# Designing a nanobody against a cyanobacterial ferredoxin

The target was a ferredoxin from Cyanophyceae.

Target sequence: MNSSPIRQVFVCQHLTCSKDGAAKVLATLQQQKIVNVSIKACGCLGLCGSGPIVVVFPDNVYYWHVTPKKALAIIETHLLGNVEIPSMMHPRLHPN

Starting nanobody, numbered sequentially along the chain: EVQLVESGGGLVQAGGSLRLSCVASGINISDHPLAWYRQPPGNERDWVATIIKHVPDYADSVKGRFTVSRDNAKNTLYLQMNSLEPEDTATYYCWDLLYNIWGQGTLVTVSS

This is the structural model for those sequences.
Amino acid sequence: MNSSPIRQVFVCQHLTCSKDGAAKVLATLQQQKIVNVSIKACGCLGLCGSGPIVVVFPDNVYYWHVTPKKALAIIETHLLGNVEIPSMMHPRLHPN
Amino acid sequence: EVQLVESGGGLVQAGGSLRLSCVASGINISDHPLAWYRQPPGNERDWVATIIKHVPDYADSVKGRFTVSRDNAKNTLYLQMNSLEPEDTATYYCWDLLYNIWGQGTLVTVSS
């Protein structure tokens, strides 16, 4: 039986946009320990107006405009269920 | 050992061009979000450009003059700098956002 994939999740924010949104998203993700998943803050990626952004590696998936409710969906569907959420993906980084 | 090493800096006259390289060793950077920053003398580091997947983004002050790219076969990030101005004088750094690793920097001096 294959084990769950190892993942690194980063919560990134713009320094010039909303100062509170990314912290709530990070806290929401960190409330639940998930086997083989680490969750960290990261700095500005230069994607002004797209934050908060949640990045999942090695999956290479970038979610944008993430709220605490969307963060719960990422936990349940992507991190626990191993199913990506295309409707929440950043459109410039995930065309189609 | 994981390292990022910048090269290609130097002294150039205004209007000139330079191409900076950032070579990674100890990691494969082809899928990583990568950025160029610069630190003018006596100032803070300023964002210059980011490349995520194959999508570049630029600071307004360099847009149209600078081009970021990567060569996955050579594990290298590039910054092509054209139409250089004295205000572009700075130490240029590459940054791997996934591993949070910075290079040591390469100095670019643009004379008037």
């Amino acid at each position: 039986m294959n084990s769950s994939p190892i993942r690194q999740v980063f919560v990134c924010q713009h320094l010039t946009c909303s100062k509170d949104g990314a912290a709530k998203v990070l806290a929401t993700l960190q409330q639940q320990k998930i086997v083989n998943v680490s969750i960290k803050a990261c700095g500005c990626l230069g994607l002004c107006g797209s934050g908060p952004i949640v990045v999942v590696f090695p999956d290479n998936v970038y979610y944008w405009h993430v709220t605490p409710k969307k963060a719960l969906a990422i936990i349940e569907t992507h991190l626990l269920g191993n199913v990506e959420i295309p409707s929440m993906m950043h459109p410039r980084l995930h065309p189609n | 050992e994981v390292q990022l090493v910048e090269s290609g800096g130097g002294l150039v006259q205004a209007g000139g061009s330079l191409r900076l390289s950032c070579v990674a060793s100890g990691i494969n950077i082809s899928d990583h979000p990568l950025a160029w920053y610069r630190q003018p003398p006596g100032n803070e580091r300023d964002w210059v450009a980011t490349i995520i997947k194959h999508v570049p983004d630029y600071a307004d002050s360099v847009k149209g003059r600078f081009t970021v790219s990567r060569d996955n076969a050579k594990n290298t990030l590039y910054l092509q700098m054209n139409s250089l101005e004295p205000e572009d004088t700075a130490t240029y750094y590459c940054w791997d956002l996934l591993y949070n690793i910075w290079g040591q920097g390469t100095l670019v001096t643009v004379s008037s």

All structures and binding outcomes here were predicted by computation, and none was measured.

## 1. Ile52 to Tyr

The nanobody's Ile52, in CDR2, lay against target Leu47, Tyr62 and Leu93. Mutating it to Tyr lowered predicted affinity, and the starting design remained the incumbent. The variant could not be placed reliably on the target. A compact branched side chain may fit among these residues where a long, hydroxyl-tipped ring cannot.

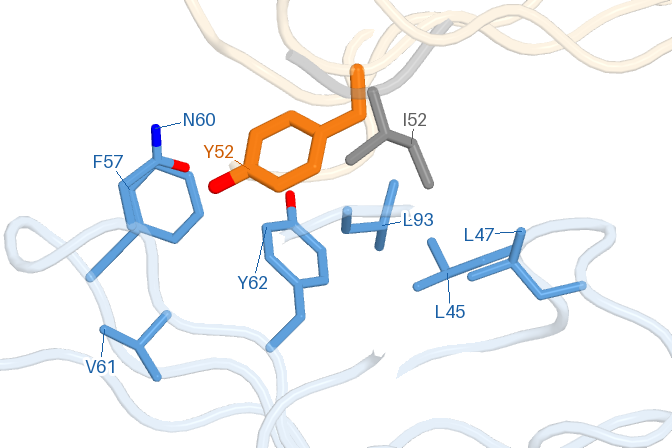
Ile52 to Tyr near target Leu47, Tyr62 and Leu93, with the old side chain gray, the new one orange and target residues blue. These views use one predicted model apiece and draw its polar contacts as dashes; some don't hold up in repeat predictions, and the text doesn't count them.

## 2. Pro33 to Ile

In CDR1, Pro33 only grazed target Phe57 and Tyr62. With Ile in its place, predicted affinity held steady, and the mutation was not kept. Ile33 packed against both rings and target Leu45 and Val55, but the nanobody's Lys53 and Leu98 lost contacts, perhaps offsetting the gain.

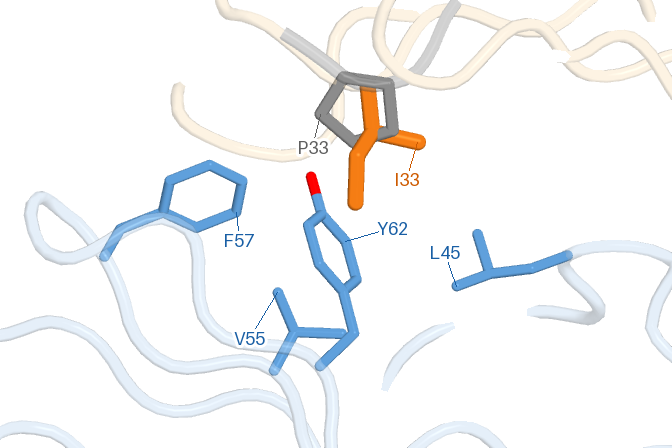
Pro33 to Ile, with target Leu45, Val55, Phe57 and Tyr62.

## 3. Pro33 to Gly, Ile52 to Val, Lys53 to Tyr, Leu97 to Ala

Alongside Pro33 and Ile52, this variant changed Leu97 in CDR3, which touched target Leu45, and Lys53 in CDR2. The lysine hydrogen-bonded to the backbone of target Asn60 and lay against Tyr62, Leu93 and His94. Predicted affinity fell, and the incumbent stood. No dependable binding geometry emerged. Shrinking three side chains may have removed too much nonpolar surface, though no single mutation could be blamed.

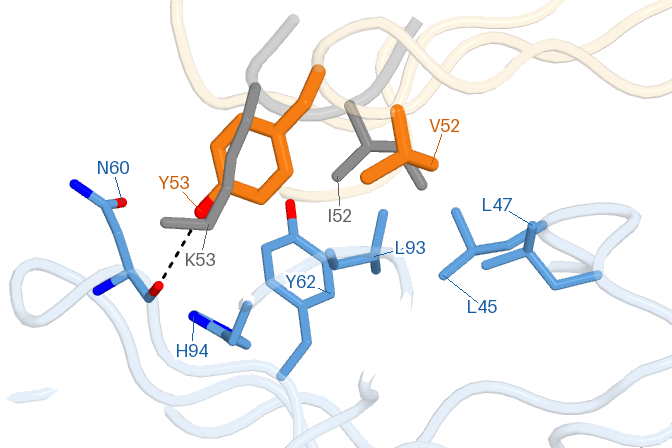
Lys53 to Tyr and Ile52 to Val, with target Leu47, Asn60, Tyr62, Leu93 and His94.

## 4. Pro33 to Phe

Here Pro33, with its faint hold on target Phe57 and Tyr62, became Phe. Predicted affinity was essentially unchanged, so the proline stayed. The new ring met target Leu45 and Tyr62, while the nanobody's Leu98 lost touch with target Phe10. Extra bulk at position 33 seemed to rearrange the contacts without improving them.

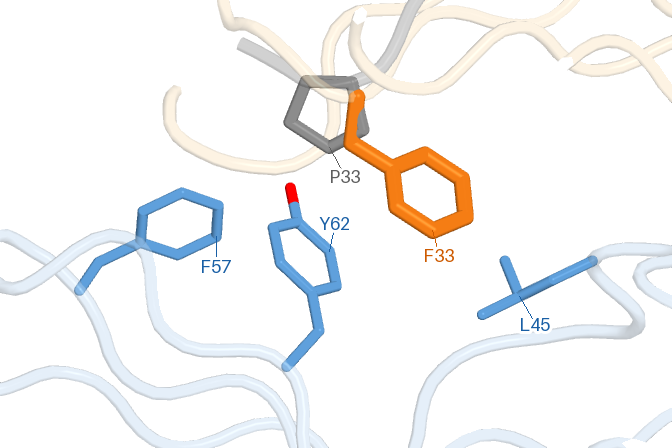
Pro33 to Phe, with target Leu45, Phe57 and Tyr62.

## 5. Leu97 to Arg

The nanobody's Leu97, resting on target Leu45, was mutated to Arg. This made little difference to predicted affinity and was set aside. Arg97 also touched Leu45, plausibly because its hydrocarbon stem could stand in for leucine.

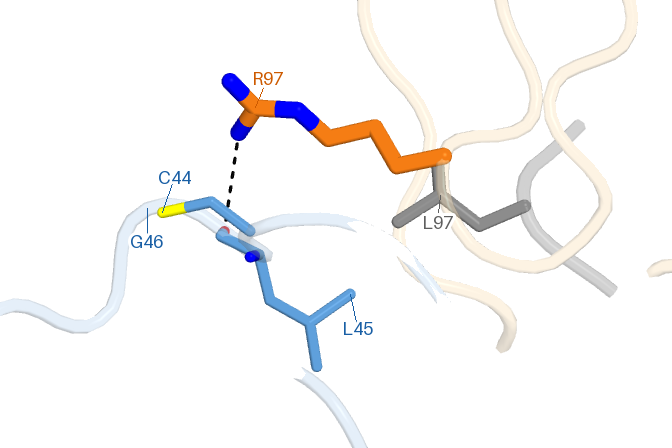
Leu97 to Arg, with target Cys44, Leu45 and Gly46.

## 6. Leu98 to Met

Leu98, in CDR3, contacted target Phe10 and Phe57. Replacing it with Met raised predicted affinity, and the variant became the incumbent. Met98 retained Phe57 but not Phe10. Elsewhere, framework Trp47 met target Leu45, while the nanobody's Tyr37 and Lys53 hydrogen-bonded to the backbone of target Cys44 and Leu93, respectively. A flexible, unbranched side chain may have let the nanobody settle better, although similar contacts had appeared in variants 2 and 4 without benefit.

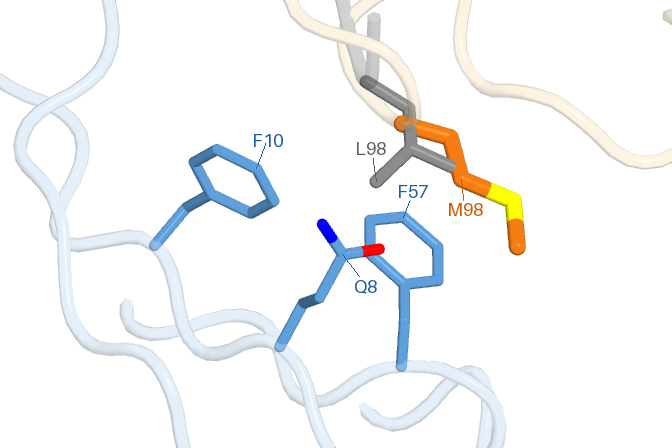
Leu98 to Met, with target Gln8, Phe10 and Phe57.

## 7. Ile52 to Lys, Asp57 to His, Trp95 to Phe, Leu97 to Phe

In the incumbent, Ile52 held its three target partners, and Asp57 in CDR2 touched target Leu47. In CDR3, Trp95 covered target Cys42, Gly43 and Leu45, while Leu97 now reached Phe10, Cys42, Leu45 and Phe57. Mutating all four made predicted affinity fall sharply, and the variant was dropped. Its placement on the target was uncertain. A charge at nonpolar position 52 or the reshaped CDR3 side chains could have been responsible.

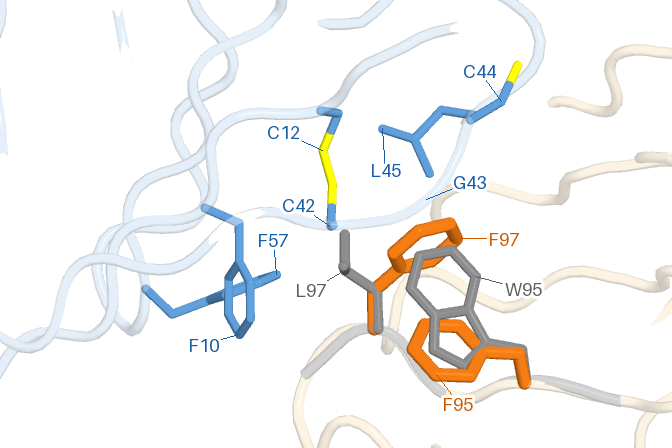
Leu97 to Phe and Trp95 to Phe, with target Phe10, Cys42, Gly43, Leu45 and Phe57.

## 8. Asn100 to Asp

Asn100, in CDR3, had no lasting contact with the target. Mutation to Asp left predicted affinity level and the incumbent in place. Asp100 was equally unengaged, so its charge probably had little to act on.

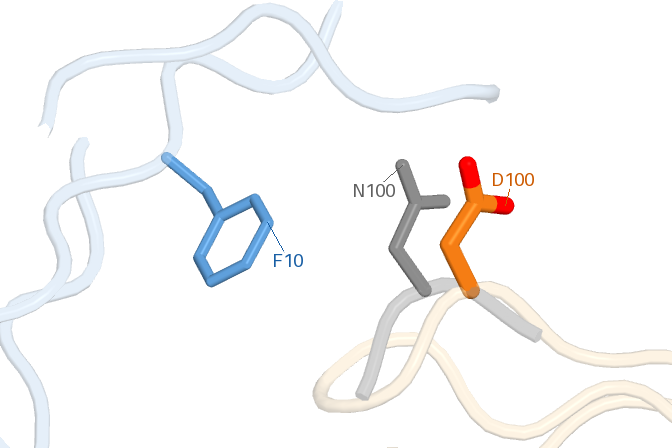
Asn100 to Asp, with target Phe10.

## 9. Asp57 to Glu

The nanobody's Asp57, beside target Leu47, was lengthened to Glu. Predicted affinity scarcely moved, and Asp was retained. Glu57 touched target Gly46 and Leu47 and formed a salt bridge with Arg92, while the nanobody's Trp95 lost target Leu45. Surface salt bridges often barely repay the cost of shedding water, as may have happened here.

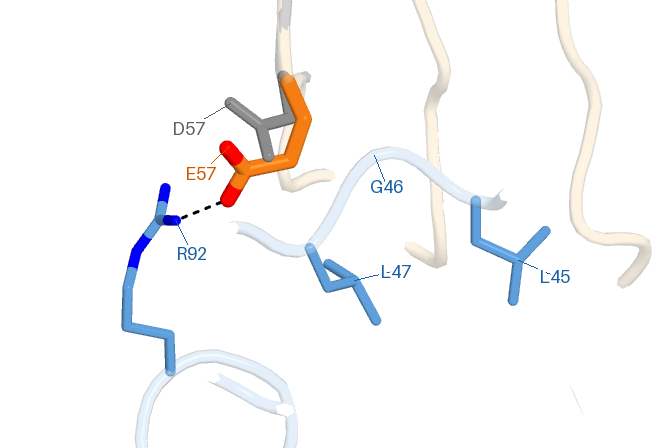
Asp57 to Glu, with target Gly46, Leu47 and Arg92.

## 10. Asp57 to Phe

The same aspartate, whose one partner was target Leu47, was next mutated to Phe. Predicted affinity rose, giving a new incumbent. The ring packed against target Leu47, Arg92 and Leu93. Taken with the Glu variant, this suggested that covering the leucines and the arginine mattered more than pairing with the arginine's charge.

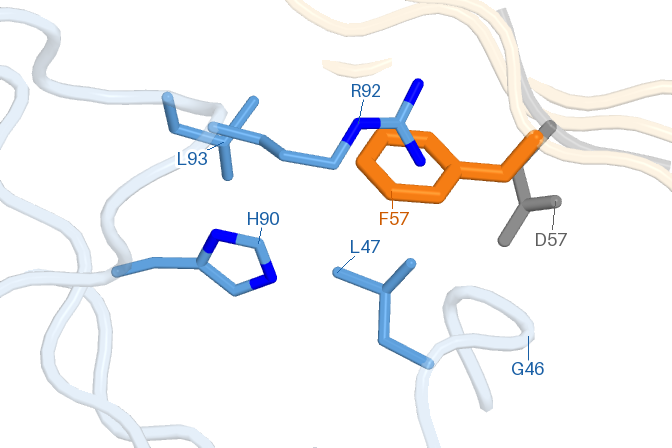
Asp57 to Phe, with target Leu47, His90, Arg92 and Leu93.

## 11. Asn28 to Ser, Ser30 to Asp, Lys53 to Arg, Asn100 to Asp

Of these four nanobody residues, only Lys53 engaged the target steadily, through a hydrogen bond to the backbone of Leu93. The combination brought a rise in predicted affinity and was carried forward whole. Arg53 kept that bond and added others to the backbone and side chain of target Asn60, while the other three positions stayed out of contact. Arginine's multiple hydrogen-bond donors offered a plausible explanation, but this mutation was not tested alone.

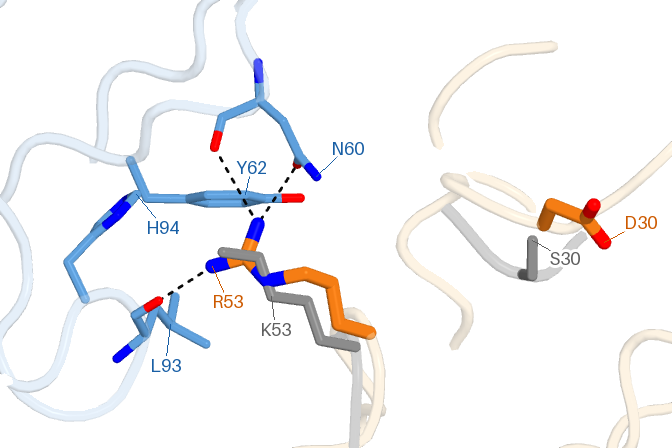
Lys53 to Arg and Ser30 to Asp, with target Asn60, Tyr62, Leu93 and His94.

## 12. Thr50 to Asp

Thr50, in CDR2, packed against target Leu45 and hydrogen-bonded to its backbone. With Asp there, predicted affinity was about the same, and the incumbent was retained. Asp50 lost the bond and merely brushed Leu45. The nanobody's Arg53 gained packing against target Tyr62, Leu93 and His94, which may have compensated.

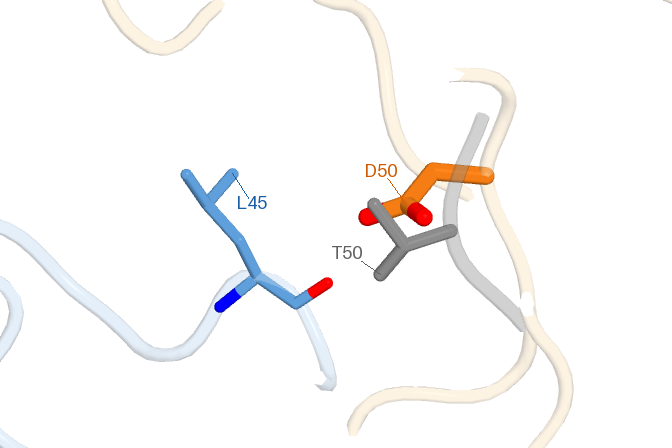
Thr50 to Asp, with target Leu45.

## 13. Ile29 to Leu, Pro33 to Ala, Leu34 to Gln, Thr50 to Ser

Ile29 and Leu34, in CDR1, had no steady target partners. Pro33 by now packed against target Phe57 and Tyr62, and Thr50 held Leu45. Predicted affinity rose with the four mutations together, and all passed into the new incumbent.

Ala33 kept the Tyr62 contact and Ser50 the backbone bond, while Leu29 and Gln34 remained unengaged. The gains appeared next door: the nanobody's Asp31 hydrogen-bonded to target Asn60, and His32 met target Phe57. CDR1 may have settled into a better position, though the credit could not be divided among the mutations.

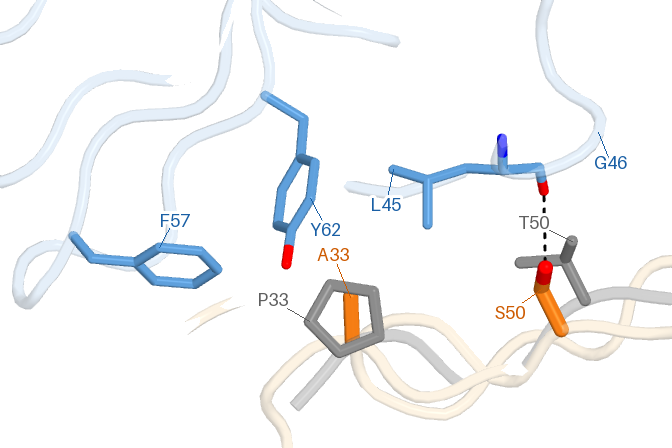
Pro33 to Ala and Thr50 to Ser, with target Leu45, Gly46, Phe57 and Tyr62.

## 14. Ala33 to Ser

The nanobody's Ala33, lying against target Tyr62, was mutated to Ser. Predicted affinity fell, so alanine stayed. Ser33 hydrogen-bonded to Tyr62, but neighboring His32 lost target Phe57. The bond apparently did not make up for that loss and for placing a hydroxyl in largely nonpolar surroundings.

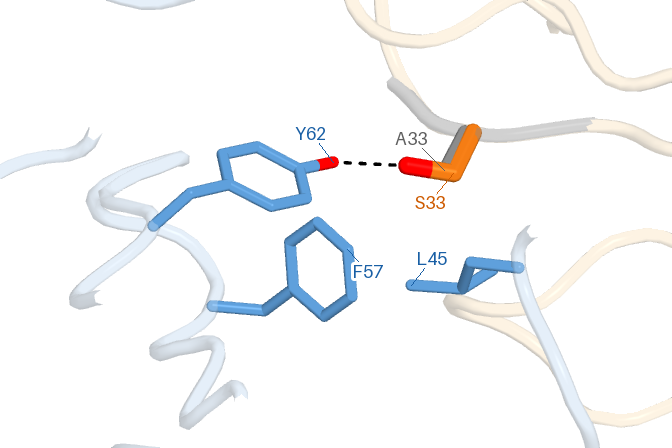
Ala33 to Ser, with target Leu45, Phe57 and Tyr62.

## 15. Met98 to Glu

In the incumbent, Met98 touched target Phe57 and Pro58, and its backbone hydrogen-bonded to target Gln8. Mutation to Glu had no clear effect on predicted affinity and was not adopted. Glu98 lost Pro58 but kept the other two contacts. Like methionine, glutamate has a flexible, unbranched stem, which may have mattered more here than the tip.

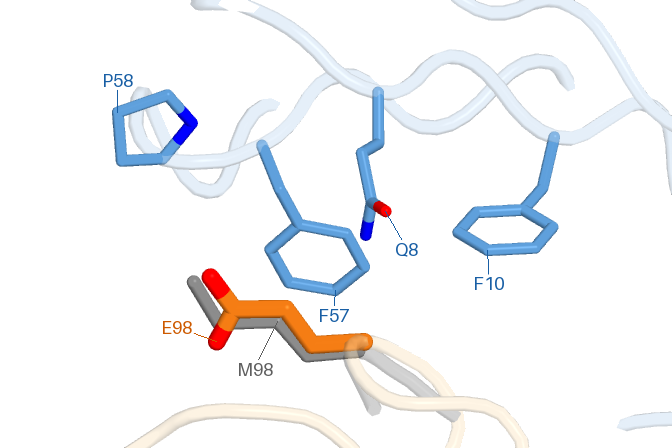
Met98 to Glu, with target Gln8, Phe10, Phe57 and Pro58.

## 16. Ala33 to Val, Ser50 to Glu, Ile52 to Leu, Arg53 to Tyr

Ala33 touched target Tyr62, Ser50 bonded to the backbone of Leu45, and Ile52 sat among Leu45, Leu47, Tyr62 and Leu93. Arg53 bridged the backbone of target Asn60 and Leu93. When all four were mutated, predicted affinity fell steeply, and the incumbent stood. The variant had no credible bound arrangement. Crowding and lost hydrogen bonds were both possible causes, but the mutations could not be judged separately.

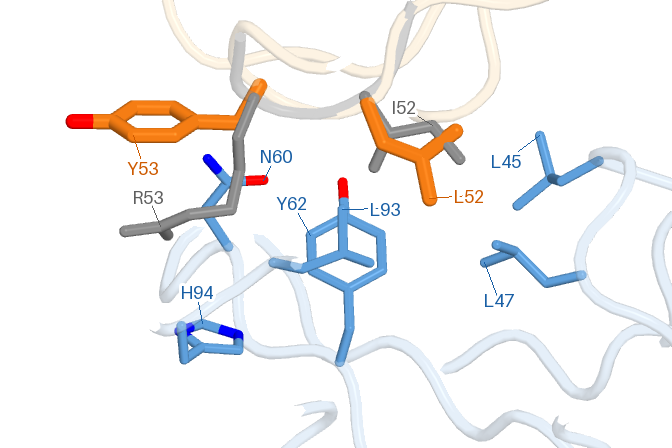
Arg53 to Tyr and Ile52 to Leu, with target Leu45, Leu47, Asn60, Tyr62, Leu93 and His94.

## What the predictions favored

Variant 13 was the best overall, with a confidently modelled interface and far higher predicted affinity than the starting design. It combined the mutations of variants 6, 10, 11 and 13.

Final sequence: EVQLVESGGGLVQAGGSLRLSCVASGISLDDHAQAWYRQPPGNERDWVASIIRHVPFYADSVKGRFTVSRDNAKNTLYLQMNSLEPEDTATYYCWDLMYDIWGQGTLVTVSS

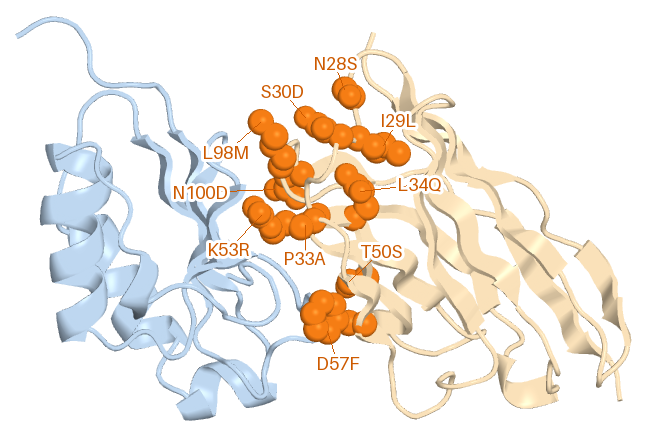
The final complex, with the target pale blue, the nanobody pale orange and side chains that differ from the start as orange spheres.

The predictions favored nonpolar cover for two adjoining patches of the target. The nanobody's Ile52, Val55 and Phe57 covered the patch around target Leu47, Tyr62, Arg92 and Leu93. Its Trp47, Trp95, Leu97 and Met98 covered the one spanning target Phe10, Cys42, Leu45 and Phe57. The clearest single gains came from an aromatic ring at nanobody position 57 and a flexible chain at 98.

Hydrogen bonds, many to the target's backbone, complemented this packing. The nanobody's Tyr37 bonded to Cys44, Ser50 to Leu45, Asp31 to Asn60, and Arg53 to both Asn60 and Leu93. Position 53 appeared suited to a long hydrogen-bond donor, and position 33 to a nonpolar side chain, with no benefit seen from bulk.

The predictions argued against Ser at 33 and against replacing Ile52. Every variant that changed Ile52 lost a reliable pose, although only Tyr was tested alone. Single mutations that placed a charge at 50, 57, 97, 98 or 100 were tolerated, but none improved predicted affinity, even when a salt bridge formed.